Q: A loop tyrosine is the only aromatic residue at this site on an anti-sigma factor antagonist. Here is a nanobody facing it, with both chains numbered sequentially.

Target: MSQGPRRLLRLETVDGVTVVSFVDTKIVTEEQIQEVGEQLYSLVEDEGHKSLLLNFGNVQYLSSAALGKLINLKKKVAAVKGKLKLCCIHPDLLEVFRITRLDQVFEIYPEEQTALDKF

Starting nanobody: QVQLVESGGGSVQAGGSLRLSCVASGDTSGIFAMGWFRQAPGKEREGVAALLLIADETYYADSVKGRFTVSLDNAKNTVYLQMNSLKPEDTALYYCAAVVFLTAKLLEVELYNYWGQGTQVTVSA

The predicted pose of the binder on its target:
């Protein structure tokens, strides 16, 4: 029997906000993207977290499929009247958000504490 | 797996035009961008033009701006490179390539995951 999914997220609670960091520096395979998406969705749907801060500080490469997962996560958080913010996105990846106009869809902060201050 | 097949190469006199085509097949849903690259004899492969599939944005090397145009036919999974005002310096083997992860460095050879076999373009003086 195979083991269950590996833990791909690190979690910390700061003043009622769930701060999510990513274990892997490269999130590029279809399996990784599916598992990360499922673990993120479970935080909202199964575990009841409503205030999420995703810290991308450890993420150097991200599959384009992750954009769909993030948009879907935003919808799930909105459905429970929660808040979703992103932070610490590396410059090349942040430029992708700018050229795709996803910086207009997500609230993105350069630093974790700055984002926390706005919850 | 993504397969890329180029066509449309050939020989032309300076000042002429050619249109290259690249048909993508296989699992194309994960493609973030497609690009055209070229390699002249004895030189390194270099970026020529690229197109972001989800944002309809195009990028060009300085040496081809105003002369080359990259475009997409989404219905045919085909990317085109229209090459006008061709110069002998444009002589090269032209490659189509695709990248499946997020990057803004769309003319960087080493970041592309999938490659075609190449189509030769020869421009005589």
């Amino acid at each position: 029997m195979s083991q269950g999914p590996r833990r791909l997220l690190r979690l910390e609670t700061v003043d009622g906000v769930t701060v999510v960091s990513f274990v892997d520096t490269k999130i590029v395979t279809e399996e990784q993207i599916q598992e990360v998406g499922e673990q993120l969705y479970s935080l909202v749907e199964d575990e009841g977290h409503k205030s999420l801060l995703l810290n991308f500080g450890n993420v150097q490469y991200l599959s384009s499929a992750a954009l769909g997962k993030l948009i879907n996560l935003k919808k799930k958080v909105a459905a429970v009247k929660g808040k979703l913010k992103l932070c610490c996105i590396h410059p090349d990846l942040l430029e992708v958000f700018r050229i795709t106009r996803l910086d207009q869809v997500f609230e993105i902060y350069p630093e974790e504490q700055t984002a926390l201050d706005k919850f | 797996q993504v397969q890329l097949v180029e066509s449309g190469g050939g020989s032309v006199q300076a000042g002429g035009s050619l249109r290259l085509s690249c048909v993508a097949s296989g699992d194309t849903s994960g493609i973030f961008a497609m690009g055209w690259f070229r390699q002249a004899p004895g030189k390194e492969r270099e970026g020529v033009a690229a197109l972001l599939l989800i944002a309809d944005e195009t990028y060009y090397a300085d040496s081809v701006k105003g002369r080359f145009t990259v475009s997409l036919d989404n219905a045919k999974n085909t990317v085109y490179l229209q090459m006008n005002s061709l110069k002998p310096e444009d002589t090269a083997l032209y490659y189509c390539a695709a990248v499946v992860f997020l990057t803004a460095k769309l003319l960087e050879v080493e970041l592309y995951n999938y490659w075609g076999q190449g189509t030769q373009v020869t421009v005589s003086a």

What kind of evidence is there?

A: All structures and binding outcomes here are computed predictions, not laboratory measurements.

Q: Round 1 mutates the binder: D to P at position 27, G to D at 30, F to S at 32 and F to Y at 101. What happens?

A: D27 sits near the target's like-charged E30, G30's backbone hydrogen-bonds to target S64, F32 touches S64 and V96, and F101 meets that tyrosine, Y61. The prediction is about level, so the start remains the current lead. Y101 keeps Y61, but CDR1 largely lets go, perhaps offsetting any relief from charge repulsion.

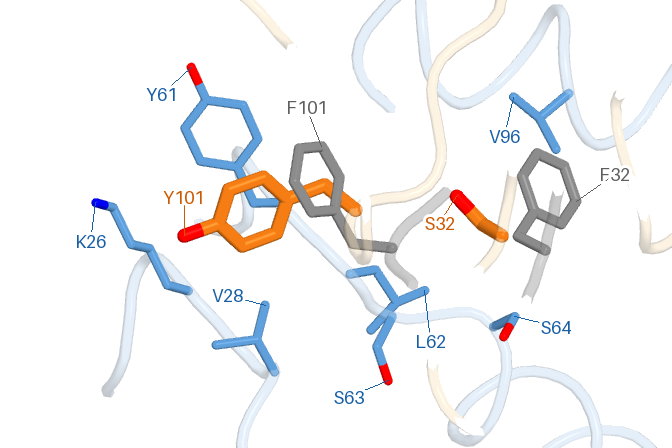
F101Y and F32S near target Y61, S64 and V96, with old side chains gray, new ones orange and target residues blue. Throughout, dashed lines are the polar contacts of just the one model drawn; only those that persist from model to model count as bonds in the text.

Q: Round 2 tries D to G at 27, F to L at 32, L to R at 102 and T to S at 103.

A: In CDR3, binder L102 pairs its backbone with target L62 and nestles among L62, S64, L67, L93 and V96, while T103 hydrogen-bonds to target D92. The variant comes out far behind in the prediction, with no reliable placement. Arginine in a greasy pocket is one suspect.

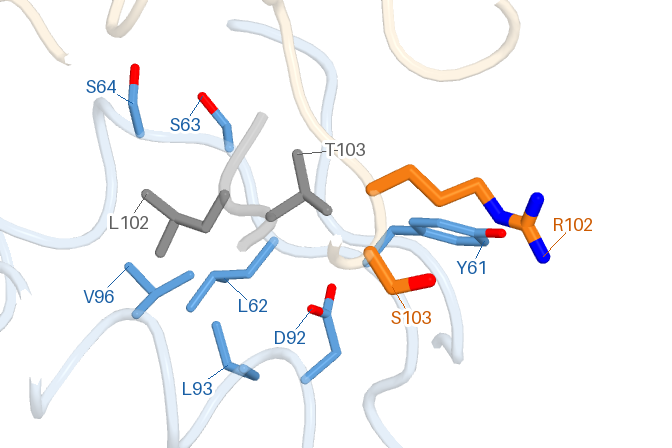
L102R and T103S, overlaid on the earlier pose, near target L62, D92 and V96.

Q: What about L to I at 52 with L to P at 102?

A: Binder L52, in CDR2, rests against target I99, and L102 fills the pocket. The calculation strongly disfavors the pair and cannot settle on a pose. Proline lacks a backbone NH, which could spoil the pairing with target L62.

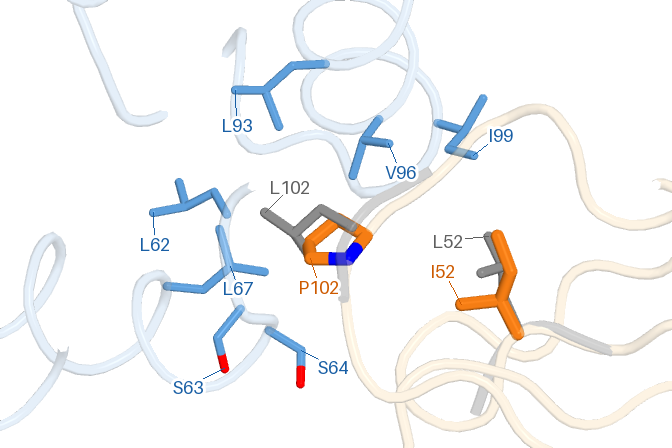
L102P and L52I, overlaid on the earlier pose, near target L62, L67 and I99.

Q: Round 4 has F to E at 32, I to V at 54, F to L at 101 and A to D at 104.

A: Besides the phenylalanine contacts, binder I54 touches target T100, and A104 lies against target E95, its backbone bonded to D92. This falls far behind in the prediction, without a dependable pose. Adding acid beside acids may contribute.

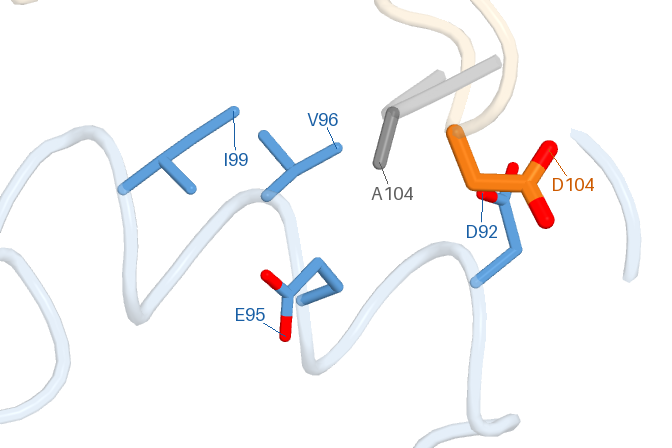
A104D, overlaid on the earlier pose, near target D92 and E95.

Q: And L to F at 102 alone?

A: The leucine sits among the target's aliphatic side chains. Its replacement is heavily disfavored by the calculation, and the docking becomes uncertain. A rigid ring probably fits this pocket poorly, despite being hydrophobic.

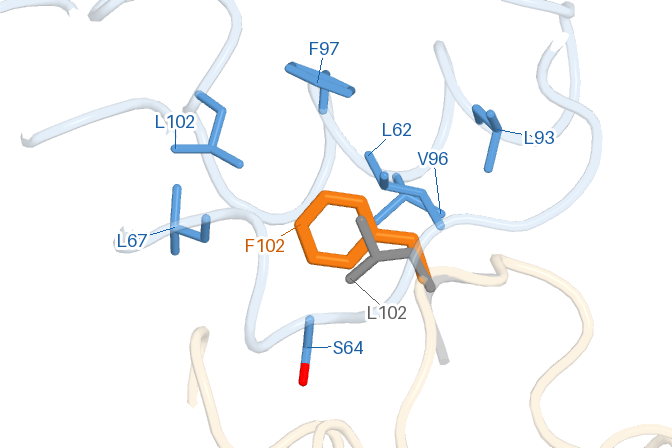
L102F near target L62, L67, L93 and V96.

Q: Round 6 is F to I at 101.

A: The binder's ring touches target Y61. Isoleucine comes out ahead in the prediction and joins the current lead. It reaches target V28 as well as Y61, suggesting that its branched shape suits the space between them.

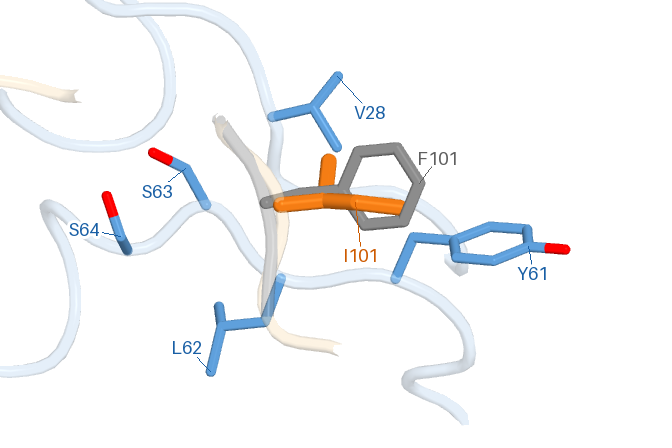
F101I near target V28 and Y61.

Q: How about L to R at 102 with K to R at 105?

A: Binder L102 occupies the pocket, now touching target S63 too, and K105 leans on target D92. The calculation puts this far behind, with no trustworthy pose. Burying a charge at 102 seems a likelier cause than the conservative swap at 105.

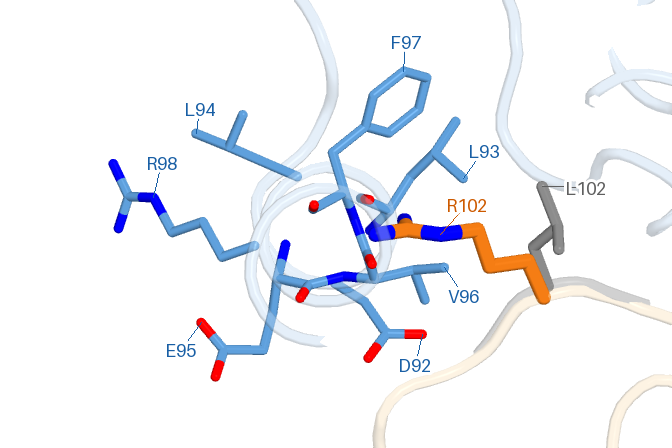
L102R, overlaid on the earlier pose, near target L93, V96 and F97.

Q: Round 8 combines I to V at 31, F to R at 32, I to D at 54 and K to D at 105.

A: On the target, I31 grazes S64, F32 touches S64, V96 and T100, I54 meets T100, and K105 meets D92. The set is strongly disfavored by the calculation, leaving the pose unresolved. Charges replacing hydrophobic contacts could be responsible, as could an acid facing D92.

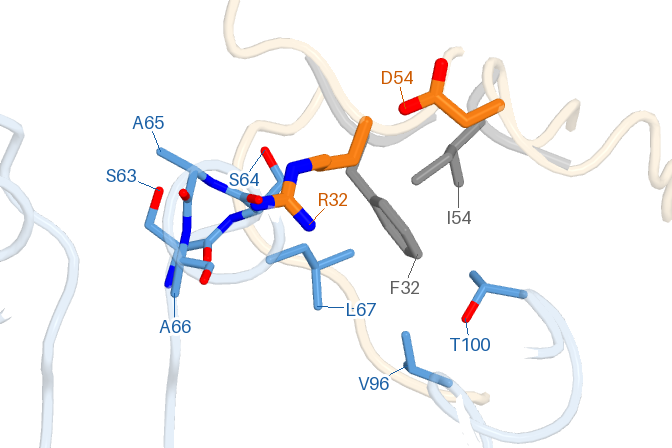
F32R and I54D, overlaid on the earlier pose, near target S64, V96 and T100.

Q: What follows from Y to F at 59 and A to D at 104?

A: Binder Y59 brushes target I99, and A104 contacts target D92 and E95. The variant comes out behind in the prediction. F59 still brushes I99 and D104 touches E95, but hydrogen bonds to D92 and S64 vanish, despite a new salt bridge from binder E57 to target R101. Repulsion between acids is plausible.

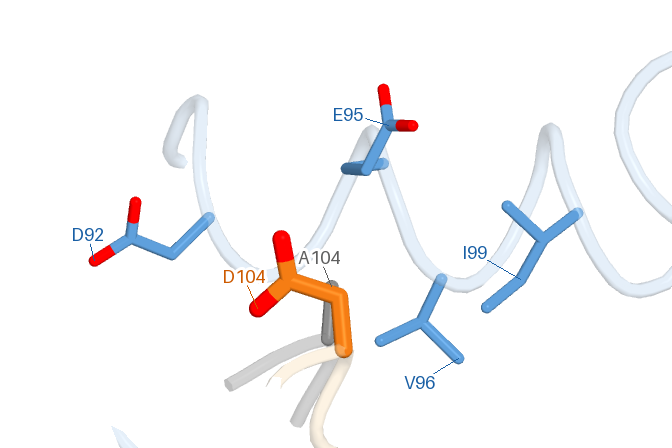
A104D beside target D92 and E95.

Q: Round 10 is L to A at 102.

A: Leucine spans the pocket from target L62 to V96. The calculation disfavors alanine. It keeps the backbone pairing and touches target L67 and V96, but loses L93, and nearby hydrogen bonds disappear. An underfilled pocket probably costs something in this setting.

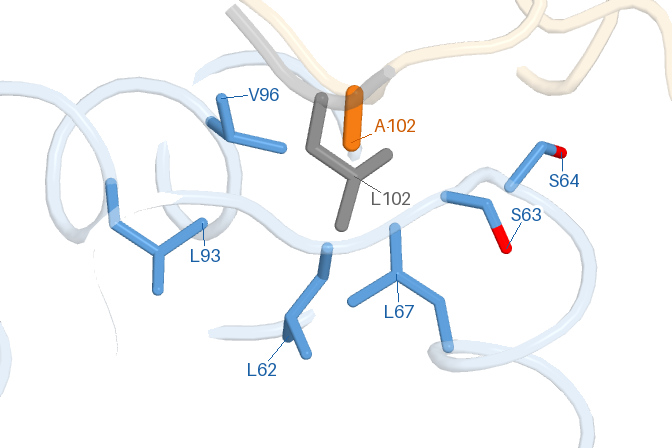
L102A near target L62, L67, L93 and V96.

Q: Take F to V at 32, A to I at 55, V to Y at 100 and A to K at 104.

A: Binder F32 and A104 sit as before, A55 skims target I99 and T100, and V100 bonds through its backbone to target S64. The prediction leaves this far behind, with no credible pose. Crowding is possible, but no single mutation can be blamed.

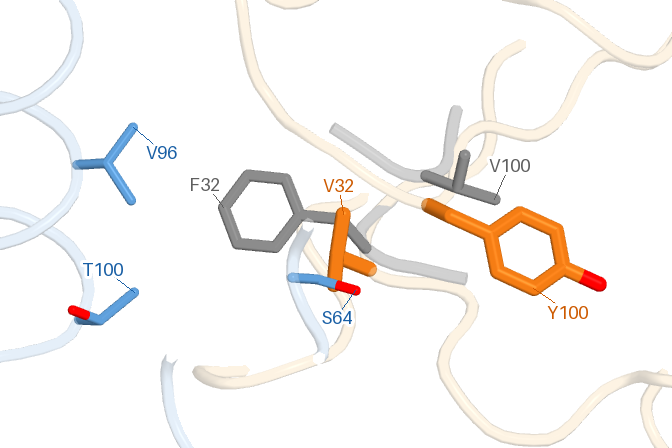
F32V and V100Y, overlaid on the earlier pose, near target S64, V96 and T100.

Q: Round 12 pairs I to L at 54 with L to V at 106.

A: Binder I54 touches target T100, while L106 has no lasting contact. The pair is favored by the calculation and carried forward. L54 only grazes target L67 and T100, V106 stays clear, and binder E57 takes over target I99 from L52. These contacts do not clearly explain the gain.

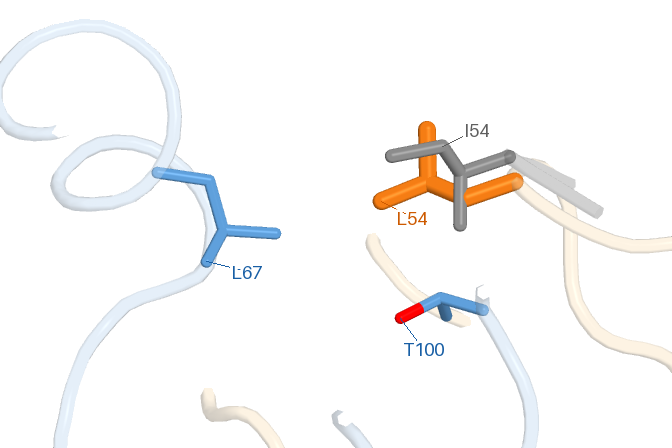
I54L near target L67 and T100.

Q: What does T to K at 103 do?

A: The threonine hydrogen-bonds to target D92. Lysine comes out far behind in the prediction. It forms no salt bridge, merely brushing target V96, and binder A104's bond to D92 also goes. A long side chain may unsettle this turn.

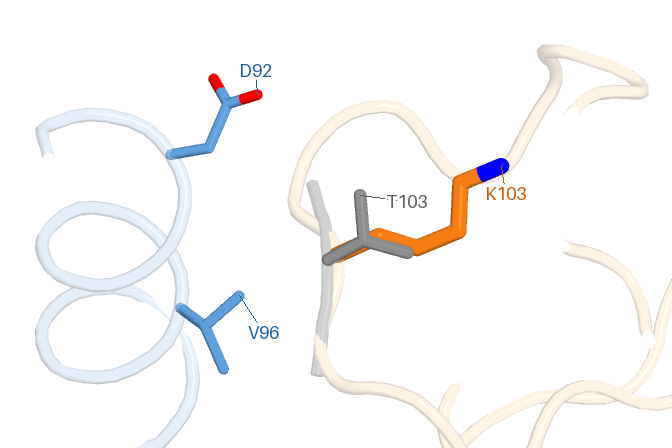
T103K near target D92 and V96.

Q: Round 14 is L to A at 102 with A to P at 104.

A: Binder L102 fills the pocket, and A104 contacts target D92 and E95. The prediction is essentially unchanged, and the current lead stays. A102 retains the backbone pairing and target V96, while P104 lies against D92 and E95. Since alanine alone fell behind on an earlier lead, proline may compensate, though the backgrounds differ.

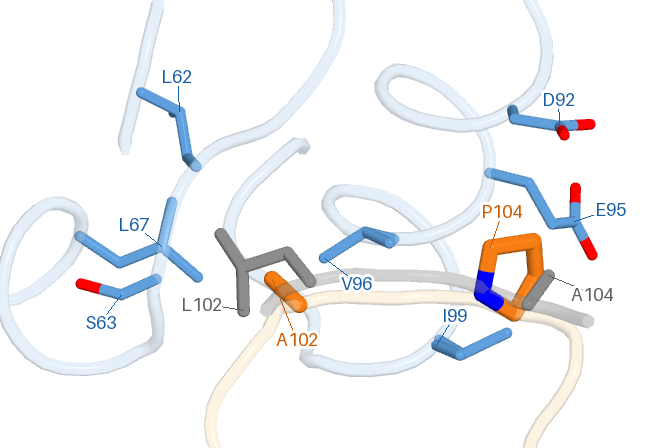
L102A and A104P near target L62, D92, E95 and V96.

Q: And T to I at 103?

A: Again, threonine's partner is target D92. Isoleucine is disfavored by the calculation. It only skims target V96, and hydrogen bonds to D92 and S64 are lost. A small polar residue seems to suit this spot better.

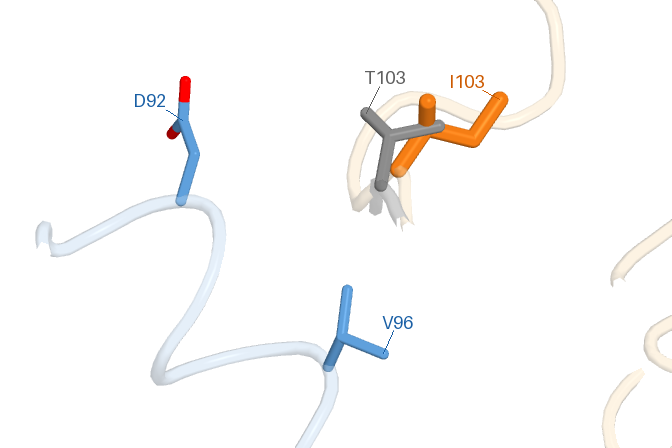
T103I near target D92 and V96.

Q: Round 16 brings L to V at 52, L to K at 53, L to M at 54 and A to P at 104.

A: Binder L52 grazes target I99, L53 has no stable partner, L54 brushes target L67 and T100, and A104 contacts target D92 and E95. This comes out ahead in the prediction and becomes the current lead. V52 and K53 add no contacts, but M54 settles against L67, T100 and the target's own L102. P104 meets D92 and E95, and binder K105 gains a salt bridge to D92 as T103's hydrogen bond goes. Methionine's reach and proline's rigidity may both help, though neither is isolated.

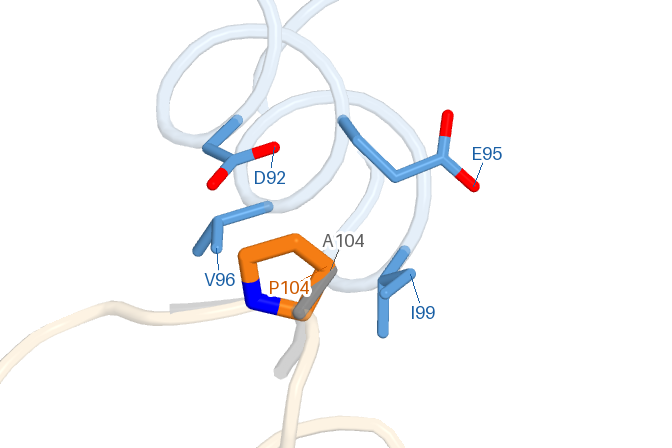
A104P beside target D92 and E95.

Q: What about L to Y at 102?

A: The binder's leucine still contacts the whole pocket. The calculation strongly disfavors tyrosine. It keeps the backbone pairing with target L62 but loses S63 and L67, again suggesting that a ring fits badly.

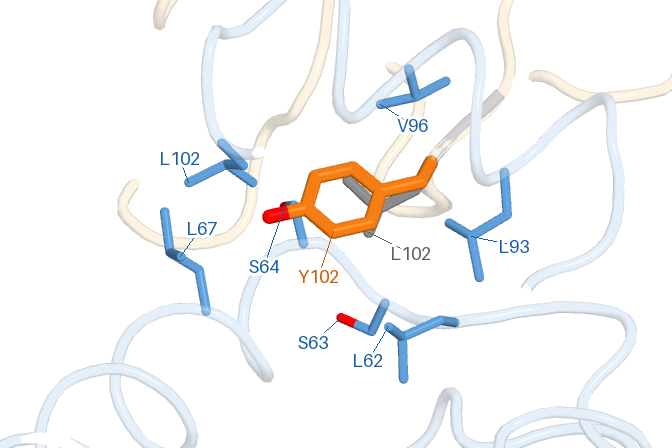
L102Y near target L62, S63, L67 and V96.

Q: Which design is best overall?

A: The round 16 design, which also carries I101 and V106, comes out far ahead of the start in the prediction, with a confidently modelled interface.

Final nanobody: QVQLVESGGGSVQAGGSLRLSCVASGDTSGIFAMGWFRQAPGKEREGVAALVKMADETYYADSVKGRFTVSLDNAKNTVYLQMNSLKPEDTALYYCAAVVILTPKVLEVELYNYWGQGTQVTVSA

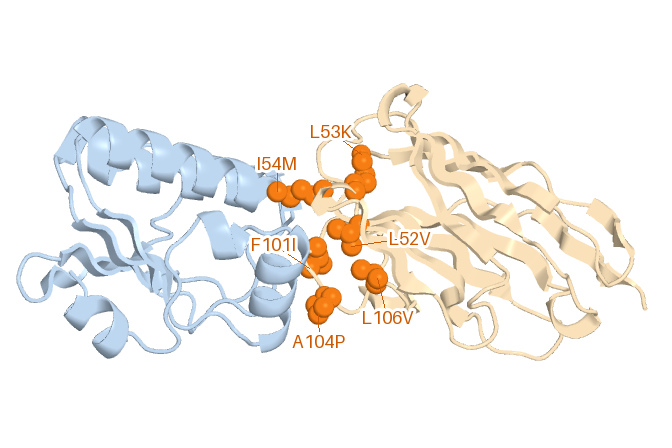
The final complex, target pale blue and binder pale orange, with side chains that differ from the start as orange spheres.

Q: What does this target want from a binder?

A: The predictions favor a CDR3 whose backbone pairs with target S64 and L62 at binder positions 100 and 102. They prefer leucine at 102, in the pocket lined by target L62, L67, L93 and V96, isoleucine at 101 against target V28 and Y61, and threonine at 103. The best design also offers P104 and K105 to the target's acidic D92 and E95 edge, F32 to target V96, and M54 and A55 to the patch around target I99 and T100.

At 102, the predictions argue against rings and, in combinations, arginine or proline, with alanine breaking even only alongside P104. They also disfavor lysine or isoleucine at 103 and, less certainly, an acid at 104.